# Designing a minibinder for a CopZ zinc binding domain-containing protein

The target is a bacterial CopZ zinc binding domain-containing protein.

Target sequence, possibly one domain of the protein: MSQCCVTSHTGASPTCPKNGKPTRPVGRNTVEGLIKPEIKADLLPQPYYYCNAPDCDTVYVSEGGDHLITKDMLTVRVGIKESEDPIPLCYCFEYERSDVQEDIRLKNNTEIETIIRQHVKAKECWCEEANPSGACCLGEVAKAIKLAKALKDQGLL

Starting binder: NHQARYYMERIDILFEIIQRPGISSTQQKYTLDAIRRLINKLDRVSADDPAVQKIVAQYRRQLERDEAAHAAQ

All structures and effects on binding described here are computed predictions, not laboratory measurements.

(1) The binder's Y7, in helix 1, rests against target P86 and E96 and hydrogen bonds to E96, so what does Y7→I do? Predicted binding is much weaker, and the starting design remains the incumbent, the best design so far. I7 makes no lasting contact, although binder Q3 now reaches target P86. The likely cost is the lost bond to the glutamate, which a short, nonpolar side chain cannot supply.

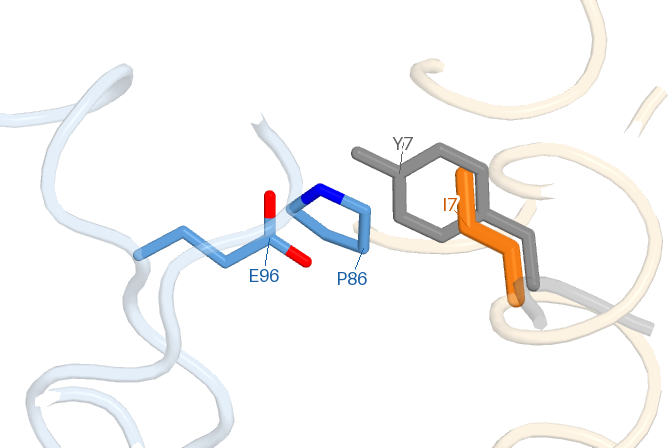
Y7→I beside target P86 and E96, with the old side chain in gray, the new one in orange and target residues in blue. Dashes in these pictures mark polar contacts in a single prediction; the description keeps to bonds found in a majority of the models.

(2) One turn along the helix, binder R10 forms a salt bridge with target E94; how does R10→M fare? It ranks far lower than the incumbent, and the binder can no longer be placed reliably on the target. Methionine is long and flexible like arginine but carries no charge, which suggests that pairing with the acid matters here.

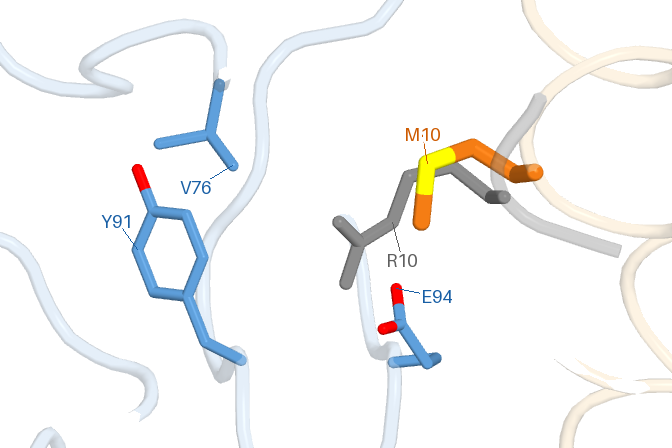
R10→M with target V76, Y91 and E94.

(3) What follows from H2→N, where the binder's histidine only grazes target R77? The replacement is predicted to be tolerated, with no gain, and is not kept. N2 has no persistent contact, so the original touch probably contributes little.

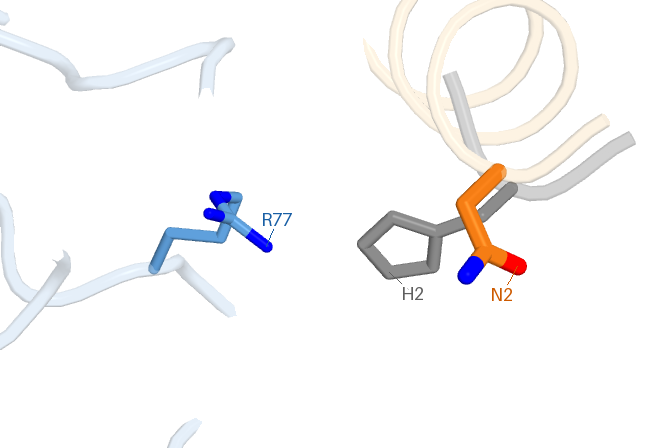
H2→N near target R77.

(4) Binder Y6 lies against target R77 and P86, binder R37 hydrogen bonds to the backbone of target F93 and leans on Y95, and binder L38 touches target E94. What happens with Y6→L, R37→Y and L38→N together? The set is predicted to be severely damaging, and no dependable bound structure emerges. Losing an aromatic ring, a backbone hydrogen bond or a nonpolar contact could each hurt, but this candidate cannot separate them.

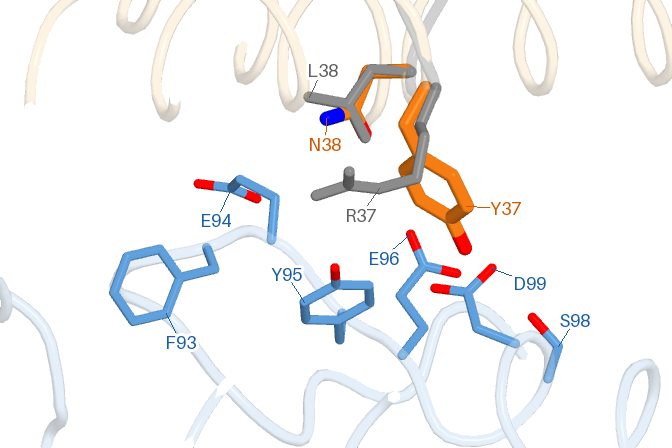
R37→Y and L38→N laid onto the incumbent's pose, with target residues including F93, E94, Y95 and E96.

(5) How does the binder respond to three glutamates, L14→E, R20→E and R37→E? Its L14 sits against target E94, its loop residue R20 brushes target E129, and its R37 meets target F93 and Y95. Predicted binding is far weaker, and the arrangement of the complex is uncertain. Repulsion is a plausible cause, since the set removes positive charge and adds negative charge opposite an acidic surface, though no single replacement can be blamed.

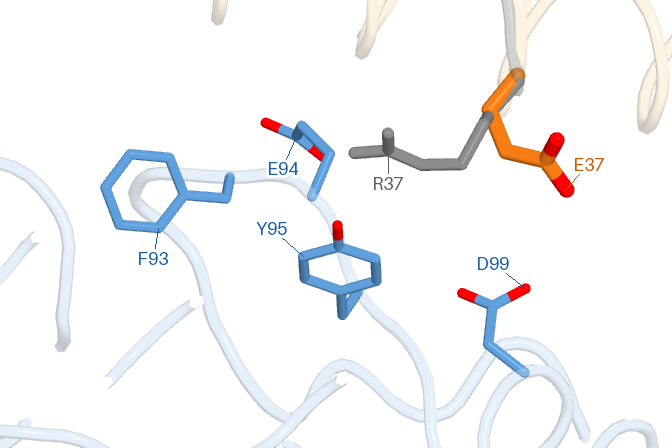
R37→E laid onto the incumbent's pose, with target F93, E94, Y95 and D99.

(6) Does anything change with D66→E, at a position in the binder's helix 3 that makes no regular contact with the target? The candidate ranks about level with the incumbent and is set aside. E66 also stays clear of the target, and lengthening an acid there presumably leaves the interface alone.

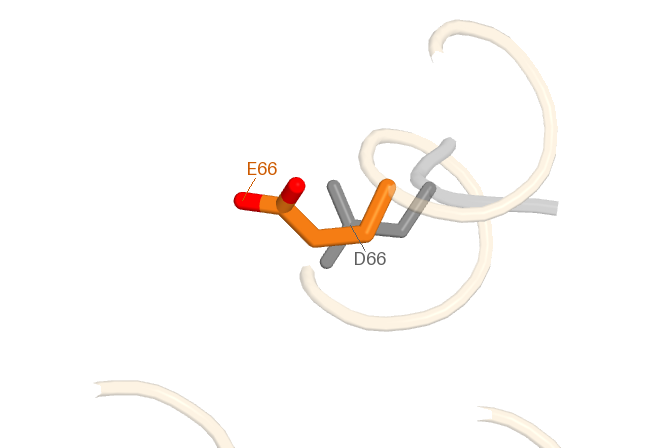
D66→E, with no target residue close enough to draw.

(7) Binder I18, in helix 1, has no stable partner on the target, so what comes of I18→L? Predicted binding is essentially unchanged, and isoleucine stays. Leucine finds no partner either, and as an isomer of similar hydrophobicity it probably fills the same role within the binder.

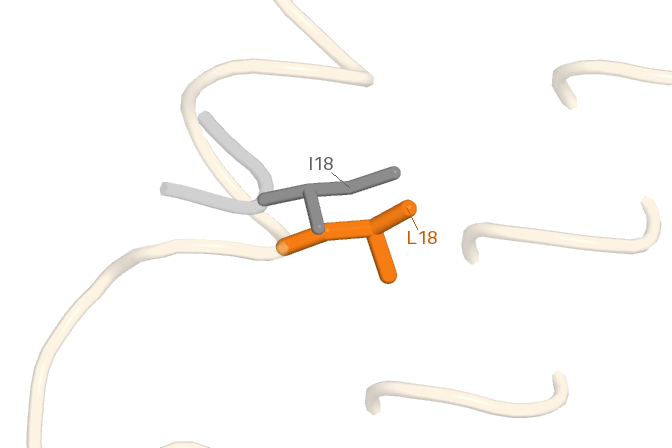
I18→L, with no target residue within drawing range.

(8) In helix 2, binder K41 lies along target E96 and forms salt bridges with both E96 and D99; what is the effect of K41→M? It is predicted to impair binding greatly, leaving no trustworthy placement for the binder. Methionine resembles the hydrocarbon stem of lysine, so the likely deficit is a tip that can bond to the two acids.

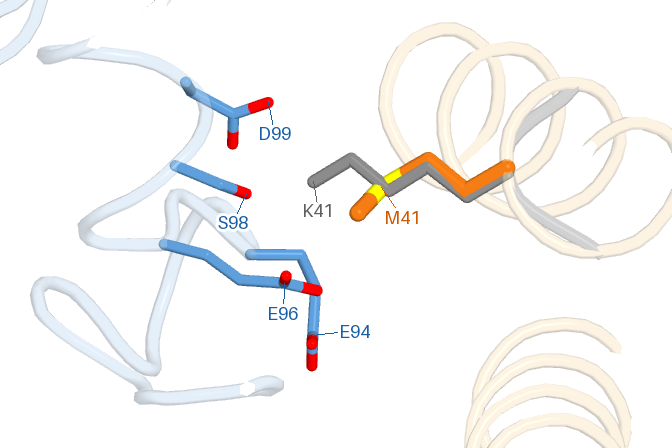
K41→M laid onto the incumbent's pose, with target E94, E96, S98 and D99.

(9) What if Y7→H puts a different ring where the binder's tyrosine touches target P86 and bonds to E96? This is predicted to be tolerated, though it does not displace the incumbent. H7 keeps the hydrogen bond to E96, while binder Q3 settles against target D85 and P86, and binder Y6 against target V76. Set beside the isoleucine result, this suggests that a polar link to E96 matters more than tyrosine itself.

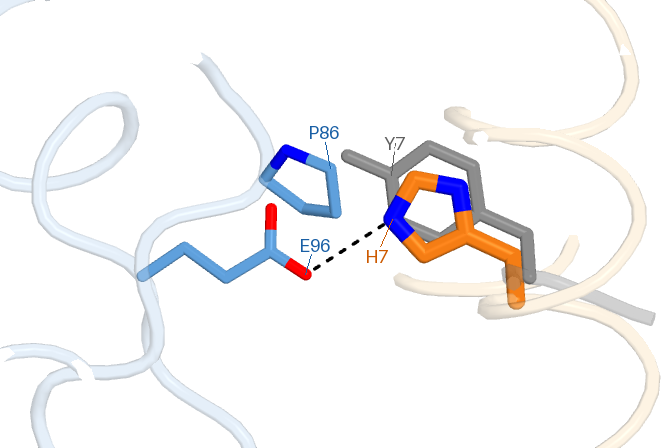
Y7→H beside target P86 and E96.

(10) Binder Q27, in helix 2, rests on target W126; where does Q27→R rank? It ranks higher and becomes the incumbent, so the next candidates build on R27. The arginine still lies on W126 and adds a salt bridge to target E129. Its advantage probably comes from doing both jobs, with a long side chain covering the ring and a charged end reaching the acid.

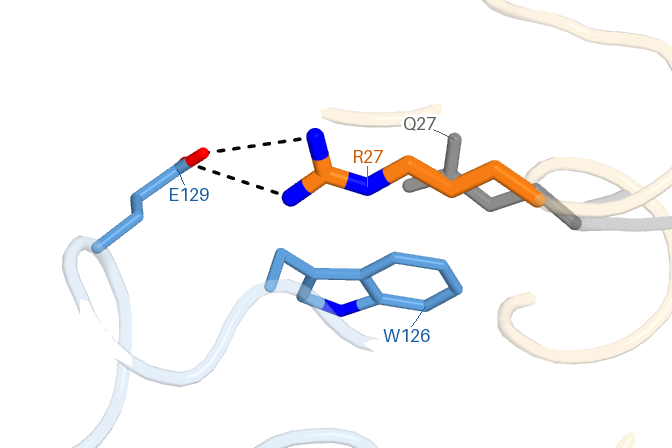
Q27→R with target W126 and E129.

(11) What does another arginine do at M8→R, where the binder's methionine has no sustained target contact? Predicted binding stays about the same, and the replacement is dropped. R8 engages nothing on the target either, which suggests that positive charge needs a partner within reach to be useful.

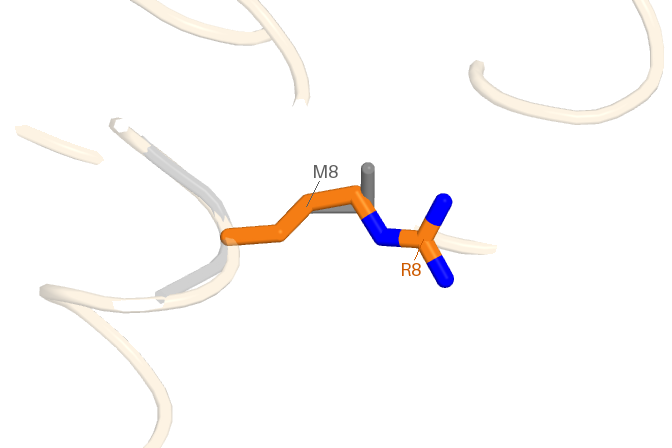
M8→R, with no target residue near enough to show.

(12) Binder Y59 sits in helix 3 without a consistent target contact, so how does Y59→L compare? It ranks alongside the incumbent, which is retained. L59 is also out of contact, and the modelled interface apparently does not depend on a ring here.

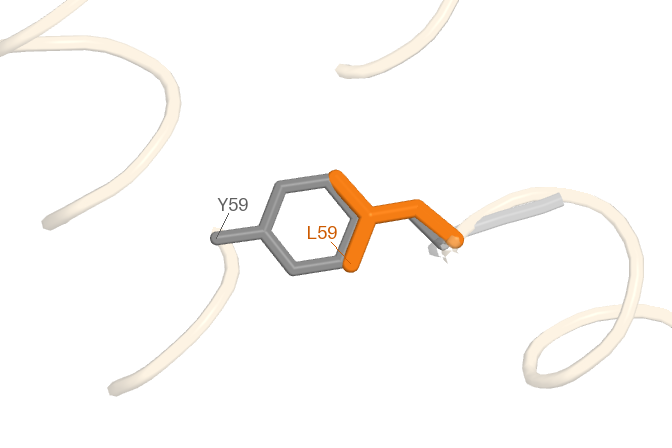
Y59→L, with no target residue close enough to appear.

(13) What do Y6→L, R27→Y and K41→I do in combination? Binder Y6 touches target R77 and P86, binder R27 engages target W126 and E129, and binder K41 pairs with target E96 and D99. The candidate ranks far lower, and its bound position is too uncertain to read contacts from. Removing two bases that face acids is a reasonable explanation, but the smaller side chain at binder position 6 may share the responsibility.

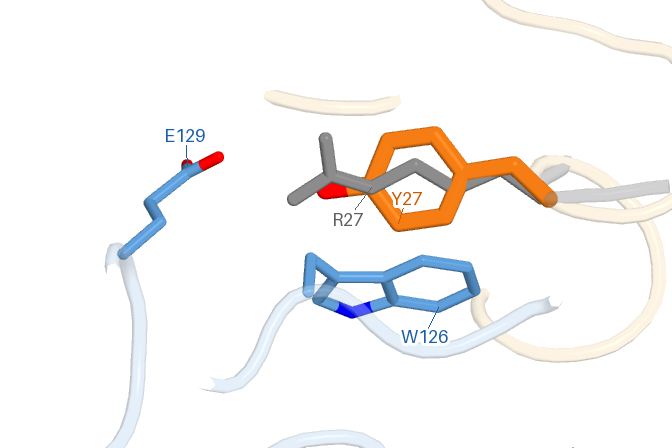
R27→Y laid onto the incumbent's pose, with target W126 and E129.

(14) In the incumbent, binder Q3 touches target P86; what happens when Q3→E gives it a charge? The replacement is predicted to be neutral and is not carried forward. E3 touches P86 too, probably because this contact relies on the shape that glutamine and glutamate share.

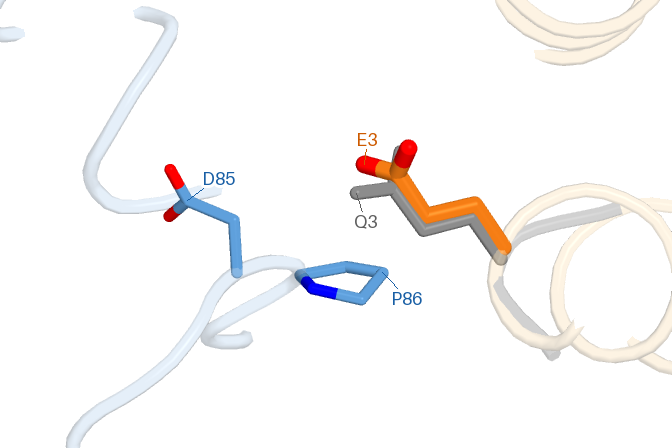
Q3→E beside target D85 and P86.

(15) How does R10→L fare in place of the binder's salt bridge to target E94? Predicted binding is weaker, so arginine stays. L10 still touches E94, and binder Y30 gains contact with target W126, but the charge pair is gone. The drop is smaller than with methionine in the earlier incumbent, yet both results suggest that nonpolar side chains cannot stand in for this bridge.

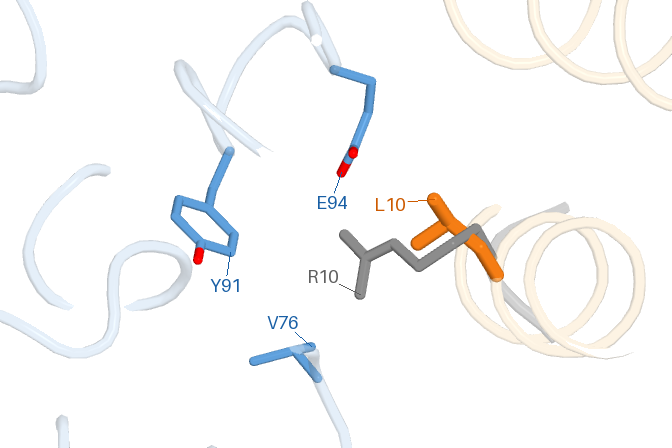
R10→L with target V76, Y91 and E94.

(16) Binder T26 rests against target E124, so does T26→I make a difference? The ranking hardly moves, and threonine is kept. I26 makes the same contact, implying that the hydroxyl adds little and either branched side chain will serve.

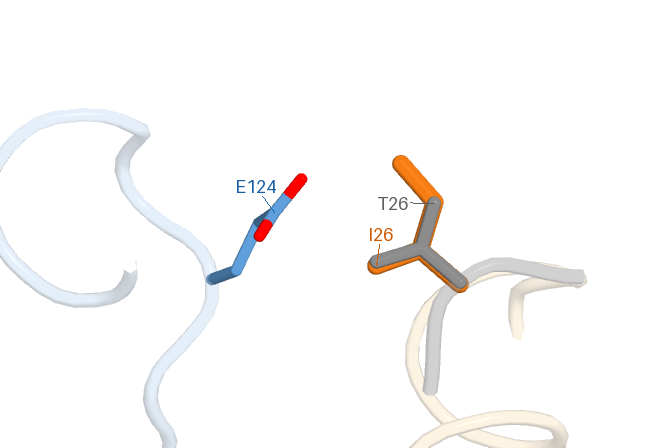
T26→I beside target E124.

(17) What results when L38→H brings a polar ring to the spot where the binder's leucine touches target E94? It is predicted to be tolerated, and the incumbent stands. H38 keeps the contact and adds a hydrogen bond to E94. A new bond need not bring a net gain, perhaps because both partners must give up bonds to water to form it.

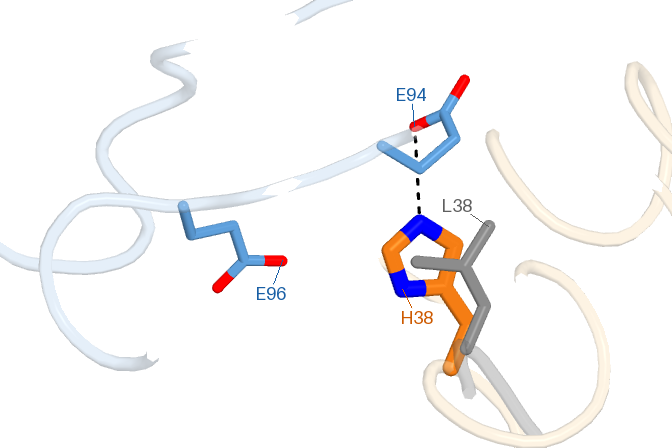
L38→H with target E94 and E96.

(18) Binder K41 bridges to target E96 and D99; what does K41→Y do? Predicted binding is about as strong as before, and lysine is retained. Y41 lies against both acids and hydrogen bonds to D99 and to the backbone of target E94. Elsewhere, binder Y6 and R10 gain contact with target V76 and binder A34 with target F93, while binder L14 leaves target E94. Given the methionine result, it seems that hydrogen bonds, perhaps helped by these shifts, can substitute for charge here.

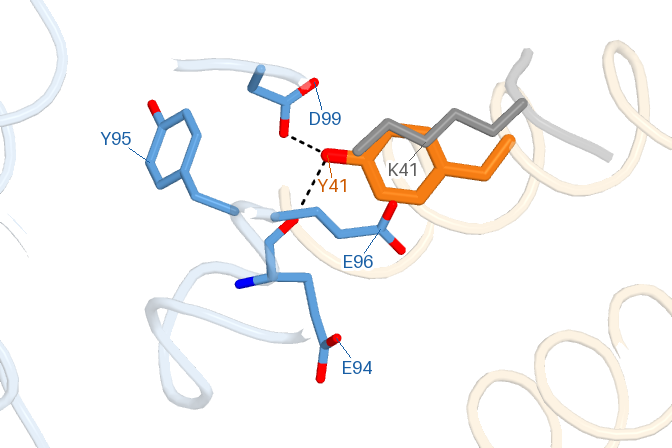
K41→Y with target E94, Y95, E96 and D99.

(19) Binder Q3 touches target P86, binder Y7 touches target P86 and bonds to E96, and binder Y30 lies against target F93 and H119. Where do Q3→Y, Y7→K and Y30→L together take the design? The set is predicted to improve binding, and all three replacements enter the incumbent. Y3 covers target D85 and P86, K7 forms a salt bridge with target E96, and L30 fits against target F93, H119 and W126. Binder Y6 adds contact with target V76 and a hydrogen bond to the backbone of target R77, while binder K41 stops lying along E96 but keeps its salt bridges. Broader cover of the target loop, a new charge pair and a closer fit among the rings may each help, but none is tested alone.

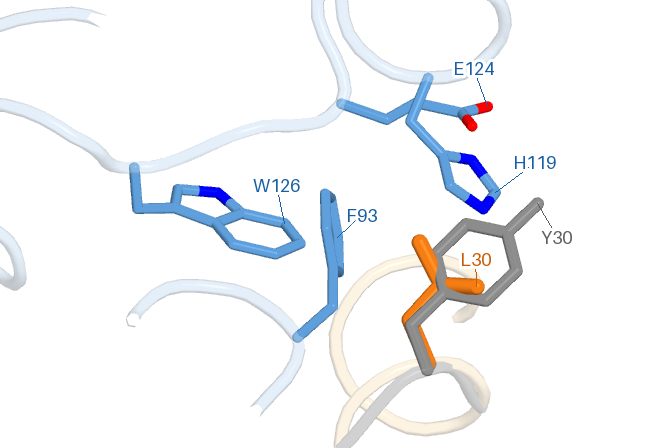
Y30→L with target F93, H119, E124 and W126.

The best design overall carries Q3→Y, Y7→K, Q27→R and Y30→L. It ranks far higher than the start, and its interface is predicted with confidence.

Final binder: NHYARYKMERIDILFEIIQRPGISSTRQKLTLDAIRRLINKLDRVSADDPAVQKIVAQYRRQLERDEAAHAAQ

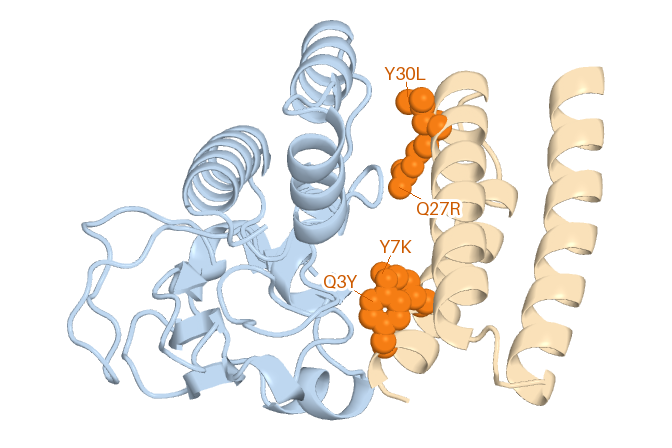
The whole final complex, with the target in pale blue, the binder in pale orange and side chains that differ from the start as orange spheres.

The predictions favor a binder whose first two helices meet the target's acids with bases or hydrogen bond donors. Binder position 10 does best with arginine opposite target E94. Positions 7 and 41 appear to need a side chain that bonds to target E96 or D99: lysine or tyrosine serves at either, and histidine also serves at 7. Arginine at binder position 27, spanning target W126 and E129, is the only replacement predicted to be advantageous by itself, and binder R20 also pairs with E129 in the final model.

Around these charge pairs, the favored design sets binder Y3 and Y6 against the target loop bearing P86, binder L30 among the rings of target F93, H119 and W126, and binder R37 on the backbone of target F93, although their separate contributions are unresolved. Binder positions 26 and 38 show some latitude, and replacements away from the interface bring no predicted gain. The predictions argue against purely nonpolar side chains at binder positions 7, 10 and 41, and against crowding new acids opposite the target's acidic face.